# Fitting a minibinder to a Sutterella sensor kinase

How can a small protein grip a surface that mixes charged side chains, hydrophobic patches and exposed backbone? Burying nonpolar groups is favorable, but polar groups stripped of water need new partners. A 74-residue minibinder faces this problem on the HAMP domain-containing sensor histidine kinase of Sutterella wadsworthensis. Every structure and binding outcome here is computed rather than measured.

Target, possibly one domain of the protein: MRQPLTSASLYAEGLARQIRHGSADPDRMAKIADRIADETQRASEIVERVRAYAKGRRLERSVLSAADVMQSAVRLWRGQSMRDFPLWVLVPKSAAHISANAFELELVFVNLLKNAAEAAQAAWAADESSGKPKPVNLTKAPDVLVGSGPMVAFTAEVIGSSVVFMVADSGKPLSDEALLRIEAGSSQPQAGSSQKSNGLGLGLAIVRSIVEACFGAITFGRTDLNPRLTGLAVRVALPLVSTSQSGRTETDVSIPVPHEPAAESAQSLPKDPKDPSK

Starting binder: MEKISLAIEIKGKVREFPNPEEIKTKGYKVLREAIEKLEKGELSLNDIDIYYQTESGGKMFLPNSEVFEEVLND

Backbone model:
Amino acid sequence: MRQPLTSASLYAEGLARQIRHGSADPDRMAKIADRIADETQRASEIVERVRAYAKGRRLERSVLSAADVMQSAVRLWRGQSMRDFPLWVLVPKSAAHISANAFELELVFVNLLKNAAEAAQAAWAADESSGKPKPVNLTKAPDVLVGSGPMVAFTAEVIGSSVVFMVADSGKPLSDEALLRIEAGSSQPQAGSSQKSNGLGLGLAIVRSIVEACFGAITFGRTDLNPRLTGLAVRVALPLVSTSQSGRTETDVSIPVPHEPAAESAQSLPKDPKDPSK
Amino acid sequence: MEKISLAIEIKGKVREFPNPEEIKTKGYKVLREAIEKLEKGELSLNDIDIYYQTESGGKMFLPNSEVFEEVLND
């Protein structure tokens, strides 16, 4: 995704202006430099993941632990300056395996998490009863699960012959008509579309393509998992690999290709051959 | 309700605190030491994950800045 480099350039331009005008506060300059460092680290991770993806494009699907894929996606997503964003993660209660390309599946979940966080943040900002969010009280853990502020949940469970992943958010409640529009828009990304107001980004068509290539299904709805999860719930169902403990079936159990944990550009998947940058 | 512990993960090393007494004593100590290292530049915010963990393996990641504020306002 090119957004980290664009963000780093904007921060650098702002810093340079402050320095040239002699208005630079050292603490503010340090914070901006930290943000530049964070965005360049994200860009390096994306580049390394693109490099790993290019090496792995000739690799077939492998047998992946659902929990491990979730953990990797969470780590990558939180590394995009999301450490101040509340996230509930619930992995499957039992070992669950799927056949997919690890990099592509991580892209799916990172894009879903990004869209969910944007929707949750937008709804919270619009609500404006916005005294400071209730501070975390570390000794009262249950209160956090019912607290205030934006929230995202990322869960997976085995249902029938599938692993069903869900990304849900505390965004604005959606009508049935709005859900139908989201479903229709998942194939037709448009600049300036209502997708931004619904928390869905330009990556949803890519997400659908990857999920369908894994013989899965993506659906859009609501969840009653938690009263705070008032917004969109996106479900990705992938076929469970039935022989994960006794031996792999059509995808060989290969040790994942060793690669540096570089974030690969989510936008490196071609969505339009007119992209003039490499 | 499942039993919930606080976990503090710094550069991949996880420390768990299974009850309010250990959180308030040992957990806060770990967090104060982390804050001191942050101020000295010896840690990055990206090195630190703070979350509740359930017996079933669920993780509720907490906002770092609010956690640090809670610890500092103790």

Substitutions are always in the binder. Each mutant is made from the running best and compared with it, beginning with the starting design.

## The binder's core and its flanking loops

What happens with I23L in helix 1 and F61M in strand 4?

Prediction: Predicted affinity decreases. Binder I23 rests on target L138 and T139, while F61 lies against target V74, R78, L87 and V89. Flexible methionine may fill that patch less well than a ring, but the mutant has no reliable placement, and either substitution could be responsible.

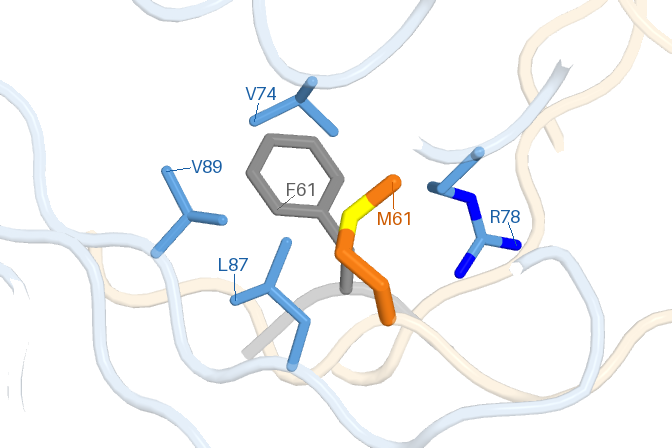
F61M beside target V74, R78, L87 and V89, with old side chains gray, new ones orange and target residues blue. These views use one predicted model apiece and draw its polar contacts as dashes; the text counts only contacts that most of the models share.

How do the loop substitutions P20Y and L62H fare with E70F in helix 2?

Prediction: Predicted affinity decreases sharply. Binder P20 contacts target T139, L62 contacts target V144, and E70 only grazes the target. Losing a rigid proline or a nonpolar leucine could matter, though the new pose is too uncertain to tell.

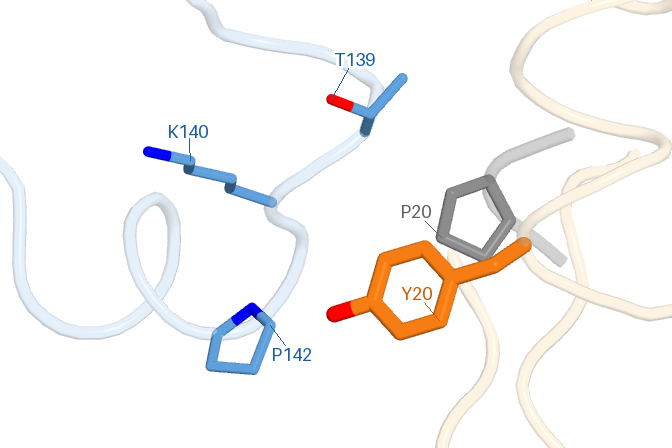
P20Y overlaid on the earlier pose, near target T139, K140 and P142.

What does E66R do by itself in helix 2?

Prediction: The mutant's predicted affinity decreases. Binder E66 leans on target V136. The charge reversal leaves no dependable pose, and this nonpolar contact does not explain the loss.

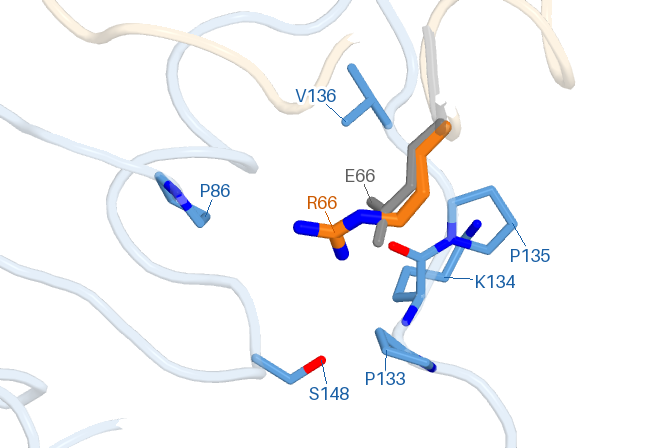
E66R overlaid on the earlier pose, near target P133, K134, P135 and V136.

What follows from D49R and Y52V in strand 3, plus P63L in a loop?

Prediction: There is a large decrease in predicted affinity. Binder D49 forms salt bridges with target R78 and R83, which would probably repel an arginine. Valine lacks the reach and hydroxyl of Y52, which hydrogen-bonds to the backbone of target N137 and L138. Binder P63 also fits against target D84, P86 and V136. With no clear pose, all three remain suspects.

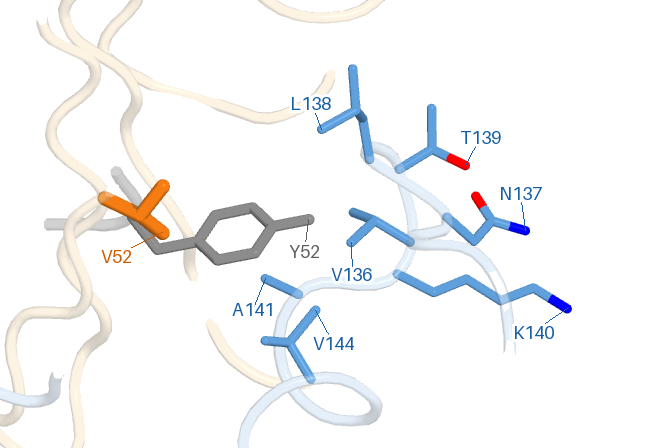
Y52V overlaid on the earlier pose, near target N137, L138, A141 and V144.

How does strand 4 respond to M60E and F61Q?

Prediction: Predicted affinity decreases steeply. Binder M60 lies on target P86, W88, L145 and M151, next to F61. The mutant cannot be placed with confidence, plausibly because polar groups are costly to bury on these largely hydrophobic patches.

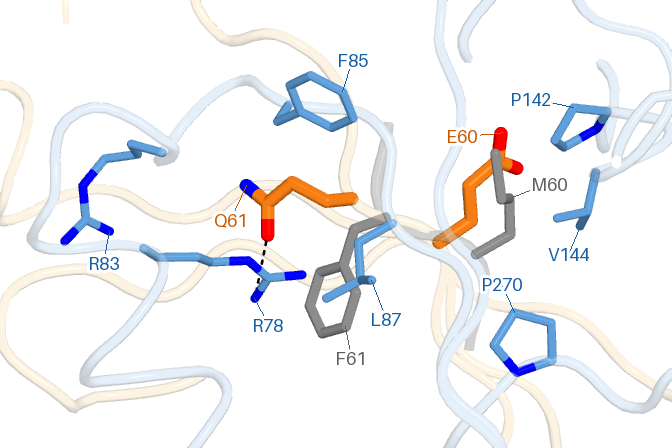
F61Q and M60E, with target R78, R83, L87 and V144 among the residues drawn.

What about N46G in a loop, Y52W in strand 3 and V67I in helix 2?

Prediction: Together they decrease predicted affinity. Binder N46 makes a backbone hydrogen bond to target R83, while Y52 and V67 both touch target L138. Glycine may loosen the loop, or the larger side chains may crowd L138, but the pose is unresolved.

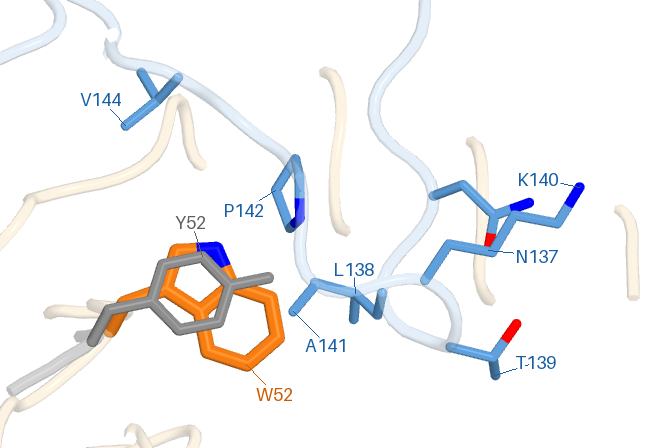
Y52W near target N137, L138, A141 and V144.

Does M1I, at the binder's N-terminus, matter?

Prediction: Predicted affinity decreases. Binder M1 only brushes target P142, yet the mutant loses a dependable pose. So marginal a contact offers no explanation.

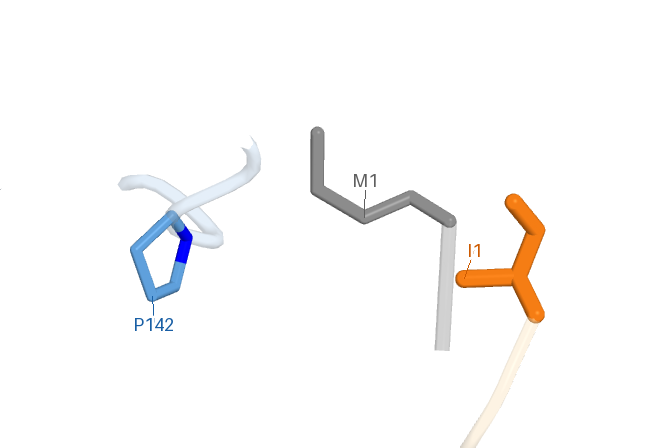
M1I beside target P142.

What comes of pairing F61L in strand 4 with E70R in helix 2?

Prediction: The pair decreases predicted affinity. Leucine is hydrophobic but may cover target V74, L87 and V89 less fully than phenylalanine. Arginine also reverses a charge near target V136, N137 and L138. The uncertain pose cannot separate these effects.

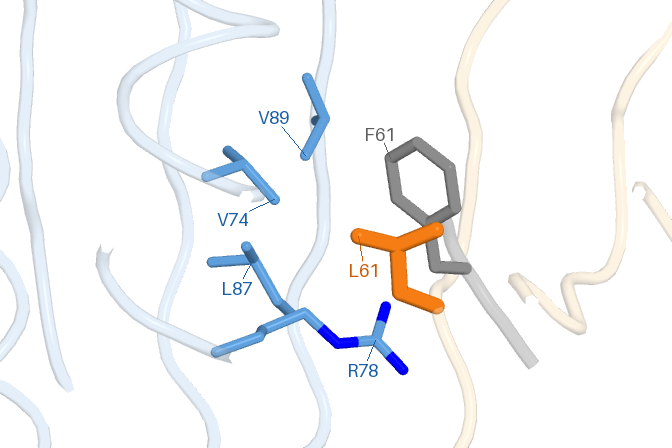
F61L beside target V74, R78, L87 and V89.

How does D49M fare alone in strand 3?

Prediction: Predicted affinity decreases, and no convincing pose emerges. Neutral methionine cannot replace the salt bridges to target R78 and R83. This isolated substitution suggests that the negative charge matters.

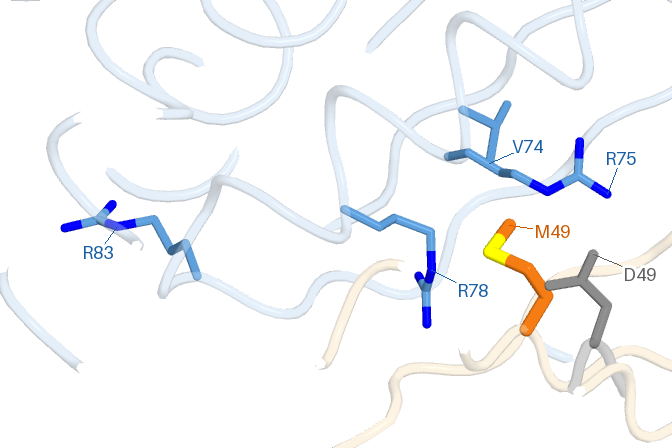
D49M near target V74, R75, R78 and R83.

What if Y52M and F61V in the strands accompany E66F in helix 2?

Prediction: A large decrease in predicted affinity follows. The binder gives up the rings facing target L138 and V89, along with the tyrosine hydroxyl, and puts a new ring where E66 meets target V136. The pose is unreliable, so poorer shape matching is only an inference.

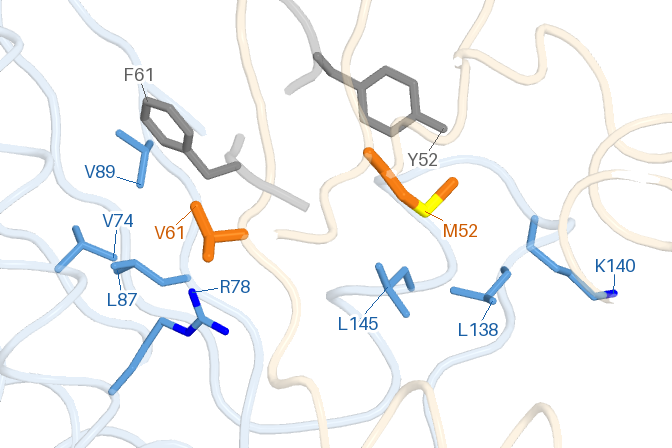
F61V and Y52M, with target V74, R78, L87, V89 and L138 among the residues drawn.

## The start of helix 2 and the interface rim

What is the effect of R15Y in strand 2 with N64P at the start of helix 2?

Prediction: Predicted affinity increases, and this mutant becomes the running best. Neither residue at binder position 15 touches the target consistently. P64 trades asparagine's backbone hydrogen bonds to target R83 and D84 for packing against D84. Binder M60 gains target L87, and I4 moves from target A141 to P142. Proline often suits a helix's first turn and may stiffen it, although Y15 could contribute indirectly.

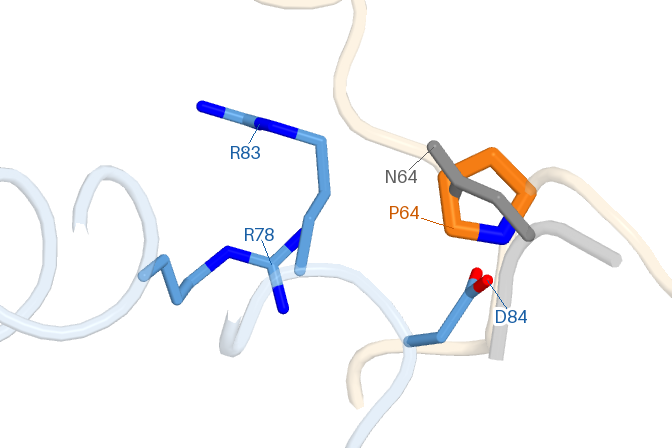
N64P beside target R78, R83 and D84.

How do I4K in strand 1 and S56T in a loop compare?

Prediction: They decrease predicted affinity. Binder K4 contacts target A141 in place of P142, and T56 loses serine's faint contact with target L90 and K93. Binder M60 also slips off target P86 and L87. A charge may suit position 4 poorly, but the cause is not isolated.

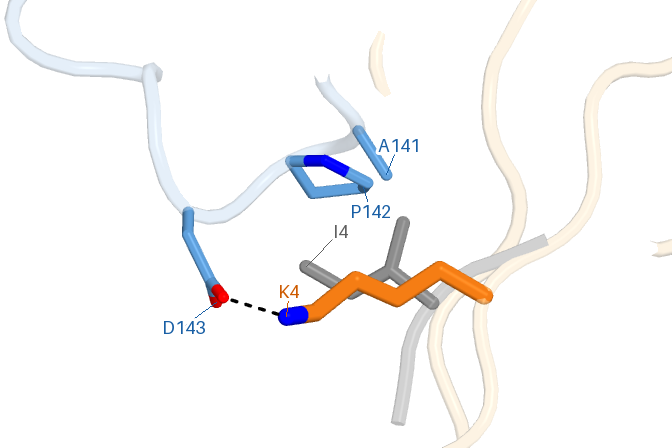
I4K near target A141, P142 and D143.

What happens with G57W in strand 4 and P64K in helix 2?

Prediction: Predicted affinity decreases greatly. Binder G57 just skims target V89 and L90, and P64 sits against target D84. Tryptophan may not fit where glycine does, and lysine gives up proline's rigidity. Without a trustworthy pose, neither explanation is established.

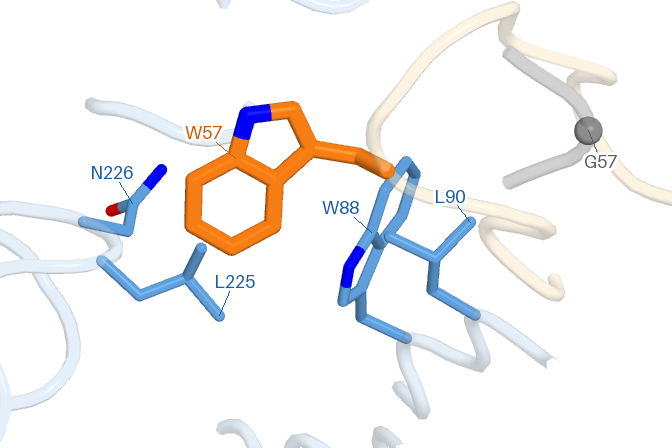
G57W overlaid on the earlier pose, near target W88, L90, L225 and N226.

What does the loop substitution L62M do?

Prediction: The result is a decrease in predicted affinity. In the running best, binder L62 only grazes target R83 and L138. M62 reaches target V136, but binder L6 loses target L138, N46 loses its hydrogen bond to target R83, and M60 loses target P86. The new contact seems to come at the expense of the wider fit.

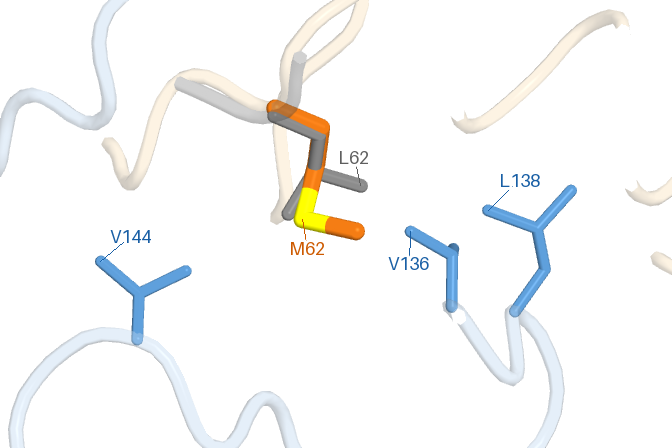
L62M near target V136, L138 and V144, with the old binder overlaid on the new pose.

## Along strands 3 and 4

How does the binder take L45I in a loop and I48R in strand 3?

Prediction: Predicted affinity decreases by a wide margin, and the binder shifts position. Binder residue 45 brushes target R83 before and after, while residue 48 goes from a backbone hydrogen bond with R83 to a glancing contact. Another positive charge near that arginine may be unfavorable, though the changed branching of I45 could also matter.

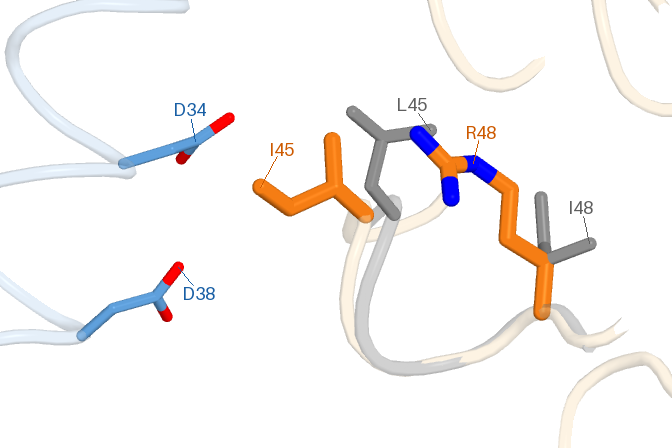
L45I and I48R with target D34 and D38, the old binder overlaid on the new pose.

What does G58W do in strand 4?

Prediction: Predicted affinity increases, making this the running best. Binder G58 hardly reaches target W88, V89 and L90, whereas W58 packs against all three, plus T155 and L225. The broad indole ring probably buries surface that glycine leaves open. That appears to outweigh binder M60 losing target P86 and L87, while I4 returns from target P142 to A141.

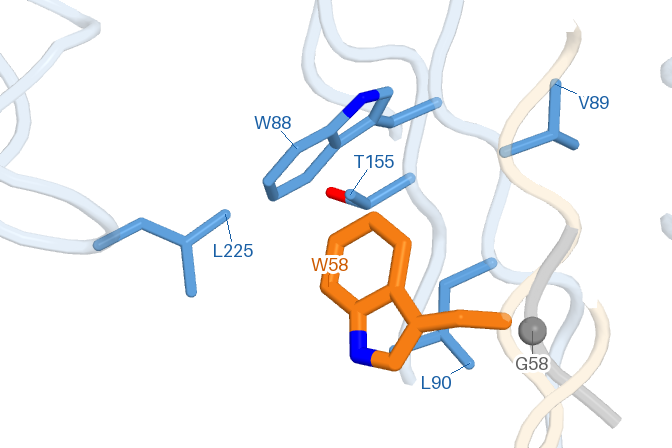
G58W against target W88, V89, L90, T155 and L225, with the old binder overlaid on the new pose.

## Helix 2 and the target's loops

What results from N19Y in a loop, with S65T and E66R in helix 2?

Prediction: The combination increases predicted affinity and is carried forward. Unlike asparagine, binder Y19 engages target T139, through packing and a hydrogen bond to its backbone. T65 keeps serine's hydrogen bonds to target D84 and adds packing. Where E66 only brushes the target, R66 lies on target P133 and V136, hydrogen-bonds to the K134 backbone and pairs backbones with V136.

Binder P63 and V67 also gain target V136, and E69 forms a salt bridge with target K132. Binder I4, P20 and L45 lose contacts. Since E66R alone lowers predicted affinity in the starting design, its value may depend on its surroundings, and no single substitution can take the credit.

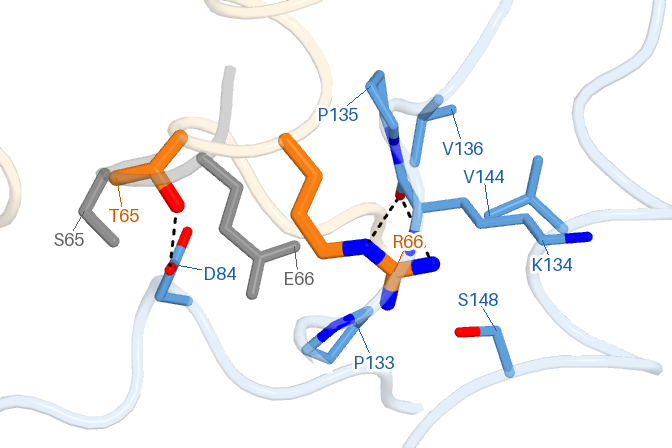
E66R and S65T near target D84, P133, K134, P135 and V136.

## What this target wants from a binder

The best design carries R15Y, N19Y, G58W, N64P, S65T and E66R. Its modelled interface is confident, and its predicted affinity is far above that of the start.

Best binder: MEKISLAIEIKGKVYEFPYPEEIKTKGYKVLREAIEKLEKGELSLNDIDIYYQTESGWKMFLPPTRVFEEVLND

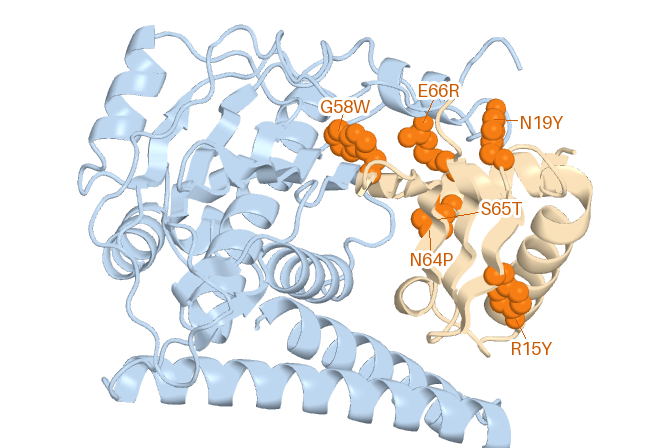
The whole final complex, with the target pale blue, the binder pale orange and side chains that differ from the start as orange spheres.

The predictions favor a binder strand that pairs with the target's backbone, K59 with target V89 and F61 with target L87, and carries large hydrophobic side chains at 58, 60 and 61. Single substitutions support tryptophan at 58, leucine over methionine at 62, and an acid at 49 facing target R78 and R83.

Around target L138 and T139, they favor nonpolar binder L6, I23 and V67, with tyrosines at 19 and 52 that both pack and hydrogen-bond. In helix 2, they favor rigid P64 and hydroxyl-bearing T65 against target D84, and a long R66 along the target's V136 loop. These preferences, like keeping the ring at 61, rest on modelled contacts and combined substitutions.

The predictions argue against removing the charge at 49 and, less directly, against positive charge near target R83, polar residues at 60 and 61, or bulk at 57.